The binder covers two patches of its target, a KfrA N-terminal DNA-binding domain-containing protein from Planctobacterium marinum. One is a long helix with a stripe of leucines and isoleucines flanked by charged residues. The other is a smaller, partly hydrophobic patch nearer the N-terminus.

Target: MSPEVLAVCQQLIKSGKPVSVGMLKARLPVKTPLPAIIQAVQYCKQQPQAVVDAPPANTESVTKPNESSEAQKIMELETRIEALEKRLAVLEQKD

Starting minibinder, 82 residues: SMKREKVRIIFEMFINMRELYRILGSIEMVMEALGSMKSPMAQRFANLLKSEEGKALFYRSIRAVDTGDDKVFEEALNKLQN

Here is the predicted structure of the unmutated complex.
Amino acid sequence: MSPEVLAVCQQLIKSGKPVSVGMLKARLPVKTPLPAIIQAVQYCKQQPQAVVDAPPANTESVTKPNESSEAQKIMELETRIEALEKRLAVLEQKD
Amino acid sequence: SMKREKVRIIFEMFINMRELYRILGSIEMVMEALGSMKSPMAQRFANLLKSEEGKALFYRSIRAVDTGDDKVFEEALNKLQN
């Protein structure tokens, strides 16, 4: 999780505000990748104490393959959904 | 009309949403993820999931993926065409 995303999550949890995709998008740069936001929300809901205790500075990097794999799957699903939207839009124009 | 092709697209959408549900673990997380996508269709599904009727339809639809019952997907298509 990037330091920027982590800092916003910490702020929300410490403030007693909900950690949601909308709340993160409002406080993060527009360019922030959607899979990163979704993963951050999931992580914060599962382990809010770990988020509050973690400093934004570089910690021991334990990169779990499952986290990378889940982000890749979400990106693939978003791509598939966009393709389905284009097909539906073409069919609706022909009506 | 091309209604059968539209129903097939809805069927494929529920396949993708079932996979998303398996990754995220809850319908609320699926709703948040869909609402964050730029796709208008994804946002329509996110809005659908806000209601109890929409949540019930979601659960019926992901089960219907395995049975091939197109009637539930026709219902979902009708709800999405405003």
């Amino acid at each position: 999780m990037s330091p920027e995303v982590l800092a916003v999550c910490q702020q929300l949890i410490k403030s007693g505000k909900p950690v949601s995709v909308g709340m993160l998008k409002a406080r993060l740069p527009v360019k922030t990748p959607l899979p990163a936001i979704i993963q951050a929300v999931q992580y914060c809901k599962q382990q809010p104490q770990a988020v509050v205790d973690a400093p934004p500075a570089n910690t021991e990097s334990v990169t779990k393959p499952n986290e990378s794999s889940e982000a890749q799957k979400i990106m693939e699903l978003e791509t598939r959904i966009e393709a389905l939207e284009k097909r539906l839009a073409v069919l609706e124009q022909k009506d | 009309s091309m209604k059968r092709e539209k129903v097939r697209i809805i069927f494929e959408m529920f396949i993708n949403m079932r996979e998303l549900y398996r990754i995220l673990g809850s319908i609320e997380m699926v709703m948040e993820a869909l609402g964050s996508m730029k796709s208008p269709m994804a946002q329509r599904f996110a809005n659908l999931l806000k209601s109890e009727e929409g949540k019930a339809l979601f659960y019926r639809s992901i089960r219907a993926v395995d049975t091939g019952d197109d009637k539930v997907f026709e219902e979902a298509l009708n709800k999405l065409q405003n």

All structures and binding effects here are computed, not observed. Each variant is built on, and compared with, the template, meaning the best design so far. Mutations are always in the binder.

R44, in helix 3, only grazes target E92. Should we expect R44H to leave binding intact, or change it?

Result: Predicted binding is intact, and the template stays. Histidine finds no lasting contact, but there seems little to lose.

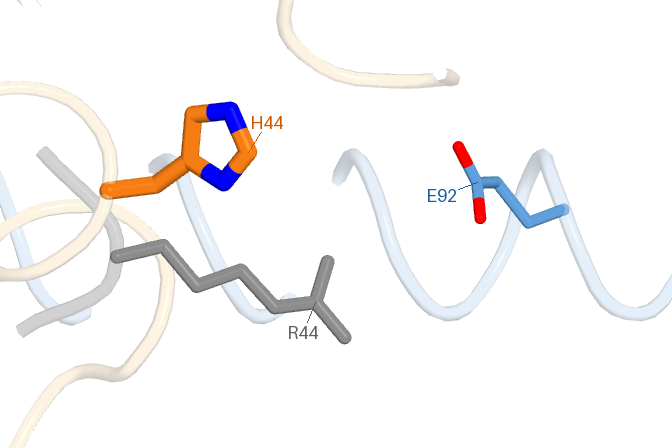
R44H near target E92, with the old side chain gray, the new one orange and the target residue blue. Throughout, dashed lines are the polar contacts of just the one model drawn; the text follows the consensus of the predictions, so the two can differ.

E12, in helix 1, lies against target L84 and forms a salt bridge with R87. Would E12K likely compromise the binder's hold?

Result: Unlikely; the predicted hold is about the same. Lysine keeps the L84 contact but faces R87 with a like charge, and binder M29 loses target Q42. The salt bridge appears dispensable.

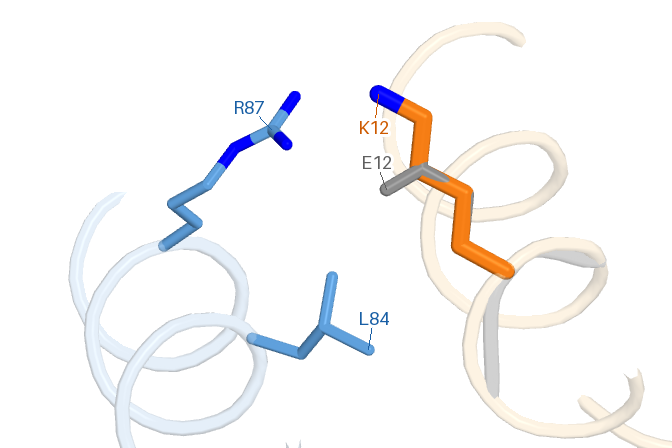
E12K with target L84 and R87, the old binder overlaid on the new pose.

A33, in helix 2, rests on target I38. Is A33G predicted to be the better binder?

Result: No, predicted comparable. Glycine gives up I38 and only brushes target V21 and L34, suggesting that the alanine methyl adds little.

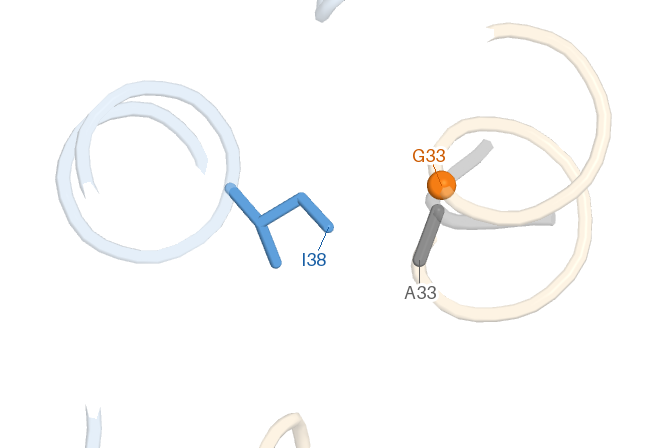
A33G with target I38.

S39, in a loop, hydrogen-bonds to target E85. How does predicted affinity change with S39R?

Result: Predicted affinity holds steady. Arginine lies along target E82 and E85 and forms a salt bridge with E82, perhaps an even trade of polar contacts.

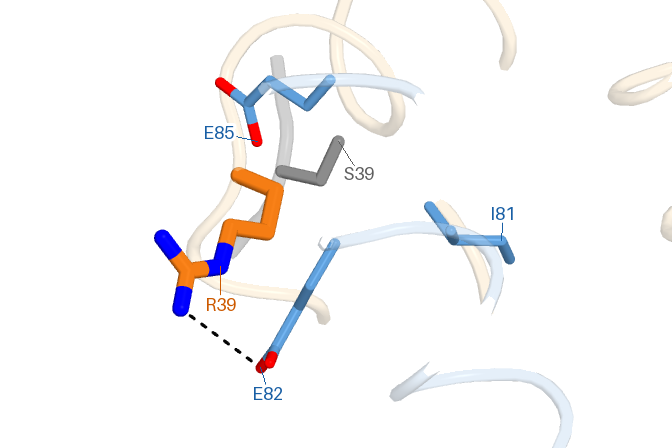
S39R with target I81, E82 and E85.

E5, in helix 1, leans on target L91. Which way, if any, does E5F move binding?

Result: Neither way, by prediction. Phenylalanine also meets L91, and its ring finds no further partner.

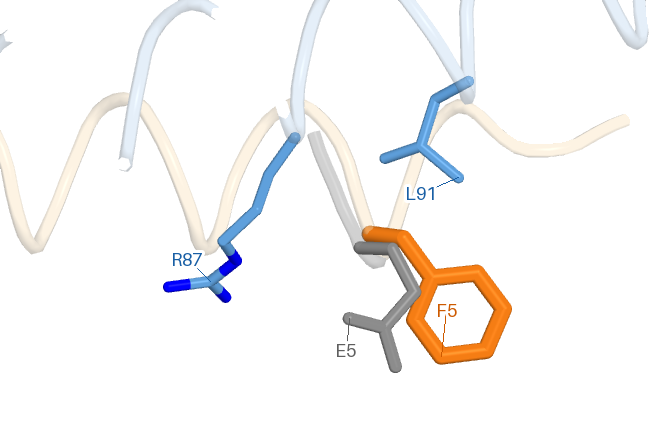
E5F with target R87 and L91.

P40, in helix 3, sits against target E85. Is it true that P40I would leave binding unaffected?

Result: Yes, modelled binding is essentially unaffected. The E85 contact becomes a backbone hydrogen bond. Binder M17 replaces M13 against target I81, binder M29 trades target V41 for L34, and binder L24 loses target I38. These shifts may cancel out.

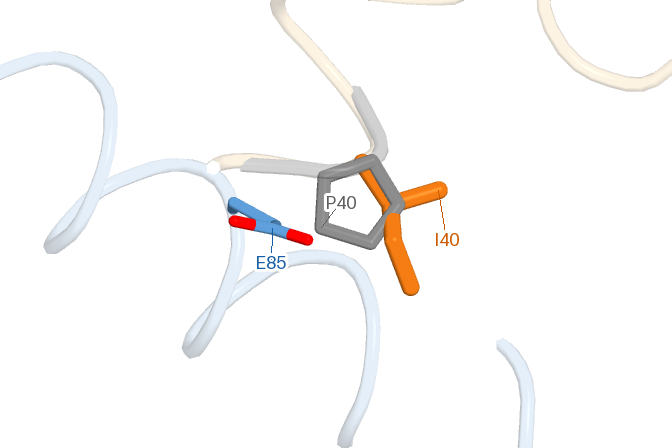
P40I with target E85, the old binder overlaid on the new pose.

A56, in helix 4, has no regular partner on the target. Should we expect A56E to change binding?

Result: No, predicted binding stays intact, presumably because glutamate is equally uninvolved. The starting design is still the template.

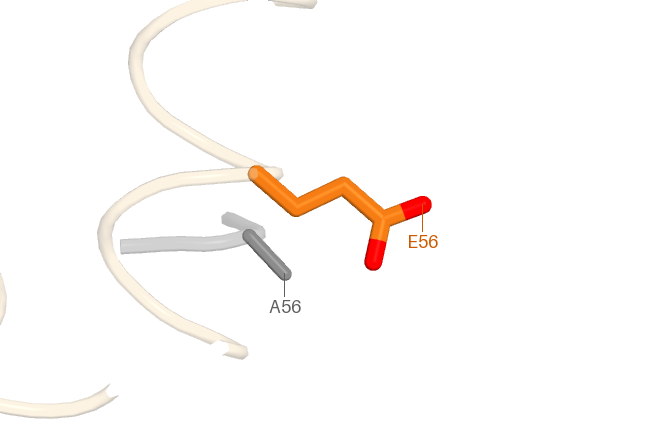
A56E, with no target residue close enough to draw.

E32, in helix 2, touches target S20 and V21, hydrogen-bonds to the V21 backbone and forms a salt bridge with K45. Would E32T likely compromise the hold?

Result: Unlikely; the hold is predicted to tighten, and E32T enters the template. Threonine settles against target I38 and Q42, hydrogen-bonding to the latter. Binder L24 and M29 now reach target L34, and binder A33 reaches target V21, while L24 leaves target I38 and M29 leaves V41 and Q42. A short side chain offering both a methyl and a hydroxyl may seat helix 2 better on this mixed surface.

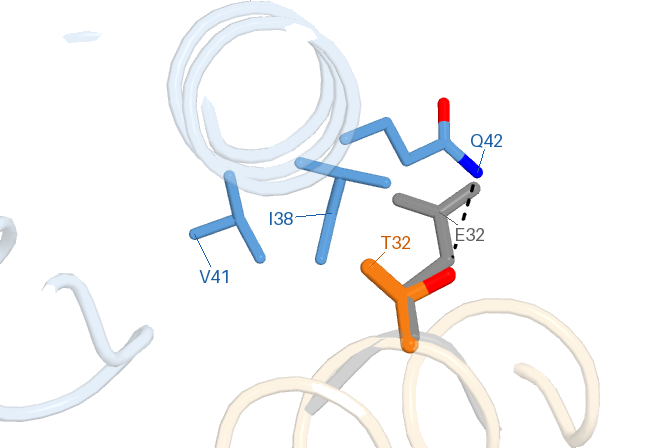
E32T with target I38, V41 and Q42, the old binder overlaid on the new pose.

M29, in helix 2, now contacts target L34, P35 and I38. Is M29Y predicted to be the better binder?

Result: Yes, predicted better, and the mutation is carried forward. Tyrosine covers L34 and I38 but not P35. Its broad, rigid ring may fit these hydrophobic side chains better than flexible methionine does.

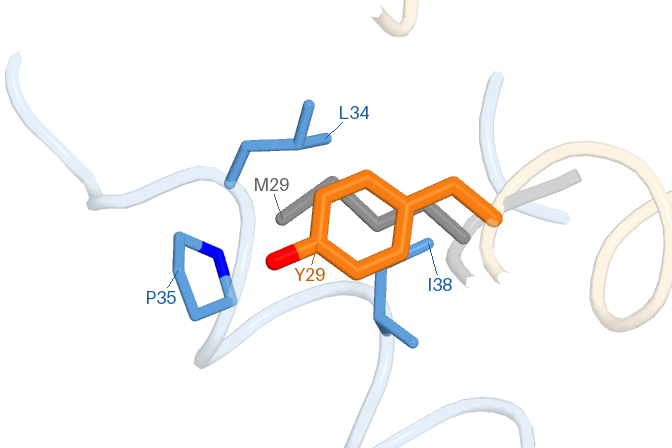
M29Y with target L34, P35 and I38.

In this template, R44 forms a salt bridge with target E92. What does R44Y do to predicted affinity?

Result: Predicted affinity holds steady. Tyrosine makes no stable contact, and binder M41 loses target L88. Binder K6 picks up a salt bridge to E92, which may compensate.

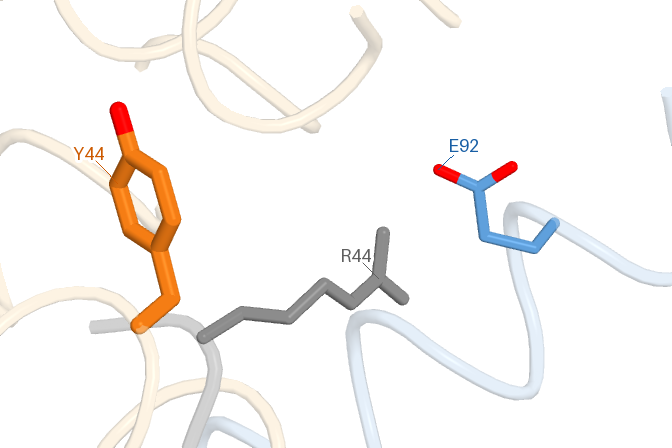
R44Y with target E92.

Y29 lies across target L34 and I38. In which direction, if any, does Y29R move binding?

Result: Sharply downward in the prediction, so tyrosine stays. Arginine finds no lasting partner and the pose shifts: binder L24 loses target L34, and binder T32 loses target I38 and V41. The patch accepts methionine and tyrosine, so it probably needs a hydrophobic surface that charged arginine supplies poorly.

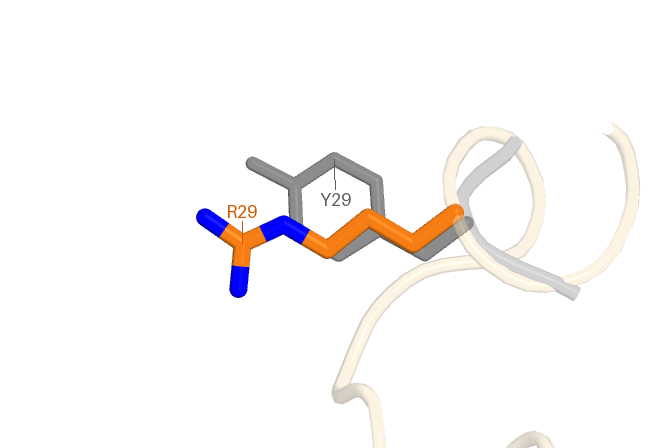
Y29R, the old binder overlaid on the new pose, with no target residue close enough to draw.

L20, in helix 1, nestles against target I74 and L77. Is it true that L20I would leave binding unaffected?

Result: No, predicted binding drops, and leucine stays. Isoleucine keeps L77 but loses I74. The two side chains are alike in size and hydrophobicity, so shape is the likely cause: isoleucine branches closer to the backbone.

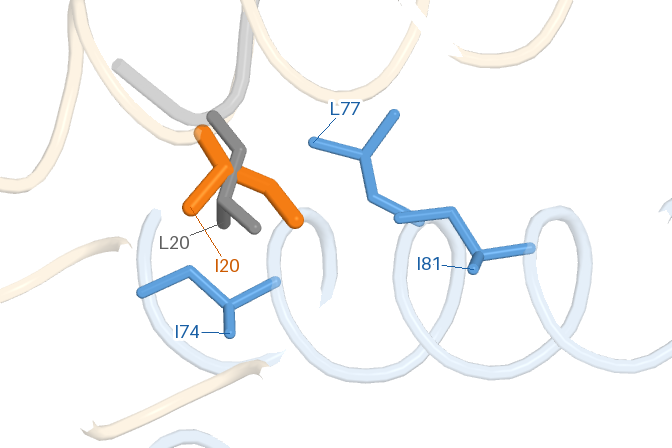
L20I with target I74, L77 and I81.

A42, in helix 3, makes a backbone hydrogen bond to target E85. Should we expect A42N to preserve binding or alter it?

Result: Preserve it, the prediction says. The bond survives, since it needs no particular side chain, and asparagine's added contact with E85 brings no evident gain.

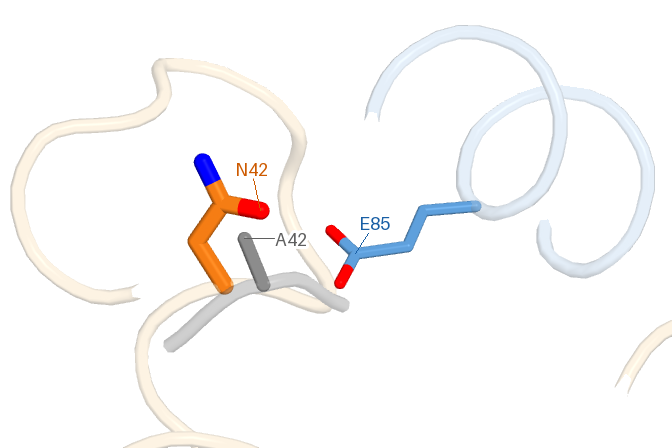
A42N with target E85.

M17, in helix 1, touches target I81. Would M17V likely loosen the hold?

Result: Unlikely; the computed hold is much the same. The shorter valine scarcely reaches I81, and binder R44 loses its salt bridge to target E92. Neither contact seems essential.

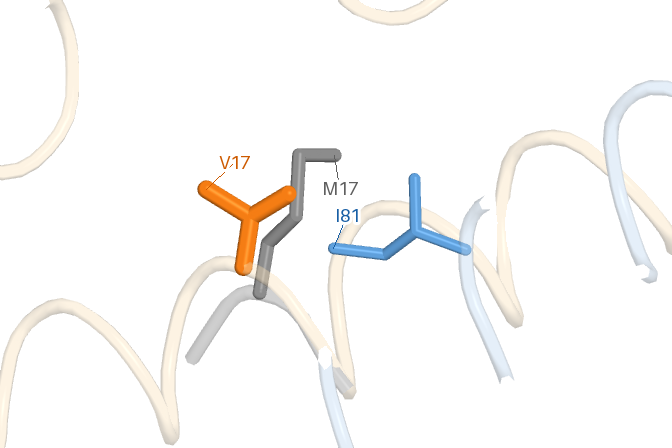
M17V with target I81.

Q43, in helix 3, hydrogen-bonds to target K45. Is Q43I predicted to bind better?

Result: No, predicted comparable. Isoleucine has no consistent contact, binder K6 loses target L88, and binder T32 loses target V41. The contacts don't explain why these losses are tolerated.

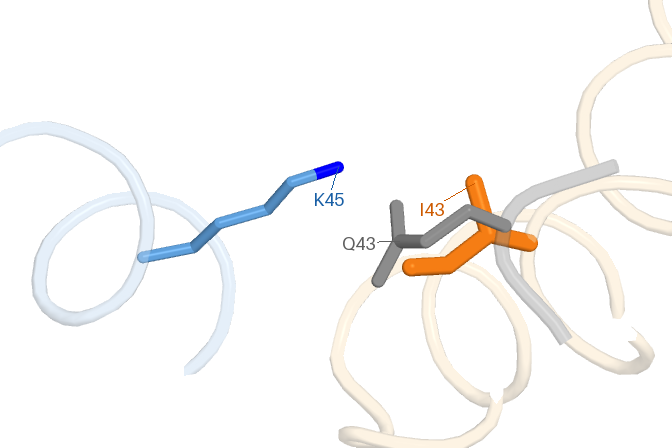
Q43I with target K45.

M2, in the N-terminal loop, rests against target K94. How does predicted affinity respond to M2F?

Result: Predicted affinity rises, and M2F joins the template. Phenylalanine keeps K94 and adds target L91, plausibly covering the end of the hydrophobic stripe with its ring.

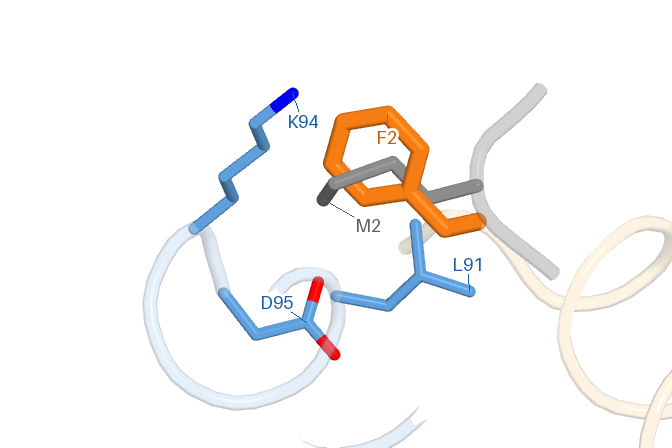
M2F with target L91, K94 and D95.

M31, in helix 2, makes no sustained contact with the target. Which way, if any, does M31R shift binding?

Result: No shift is predicted. Arginine also stays out of the interface, which probably explains why the charge is tolerated.

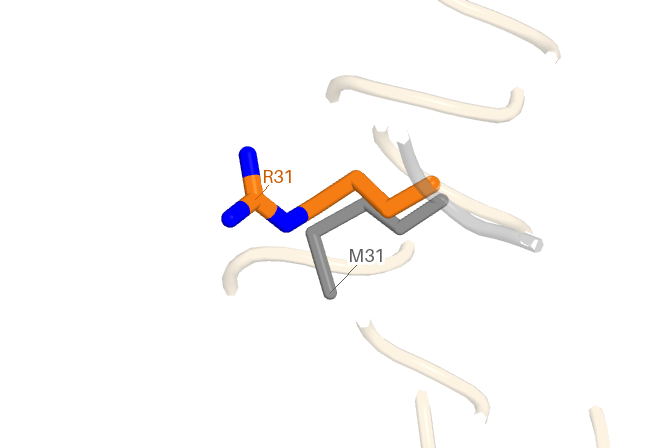
M31R, with no target residue close enough to draw.

In the current template, L20 lies against target L77. Is it true that L20A would leave binding unaffected?

Result: No, predicted binding falls steeply. Alanine only skims target I74 and L77, likely leaving a gap. Together with L20I, this suggests that both leucine's bulk and its shape matter.

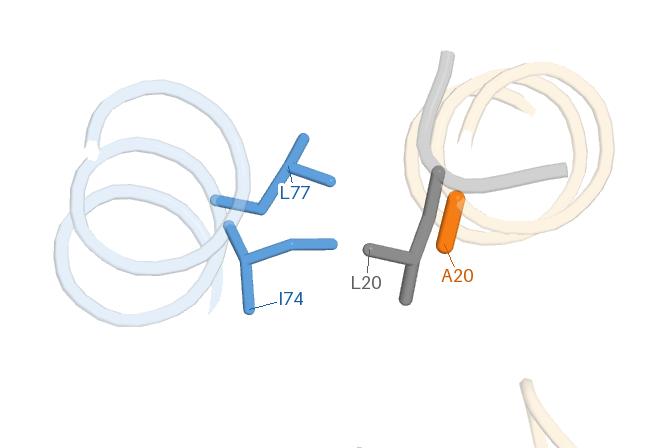
L20A with target I74 and L77.

The best design carries M2F, M29Y and E32T, and is predicted to bind far better than the start.

Final sequence: SFKREKVRIIFEMFINMRELYRILGSIEYVMTALGSMKSPMAQRFANLLKSEEGKALFYRSIRAVDTGDDKVFEEALNKLQN

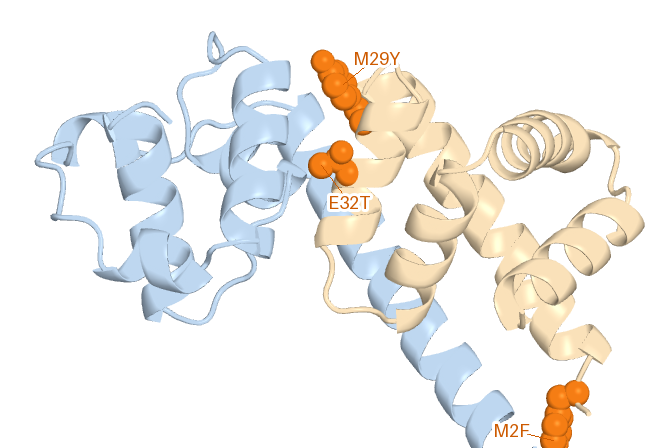
The final complex, with the target pale blue, the binder pale orange and the M2F, M29Y and E32T side chains as orange spheres.

So what does this target want? Along its long helix, the predictions favor hydrophobic cover: leucine at binder position 20 against target L77, and phenylalanine at position 2 against target L91 and K94. Binder I9, M13, N16, I23, M37 and M41 also line this helix in the model, though no variant tests them.

On the smaller patch, the predictions favor tyrosine at position 29, over target L34 and I38, and a compact threonine at 32, which meets target I38 and V41 and hydrogen-bonds to Q42. The polar contacts at binder positions 12, 39, 43 and 44 look negotiable. The changes to avoid, by these predictions, are arginine at 29 and a smaller or differently branched side chain at 20.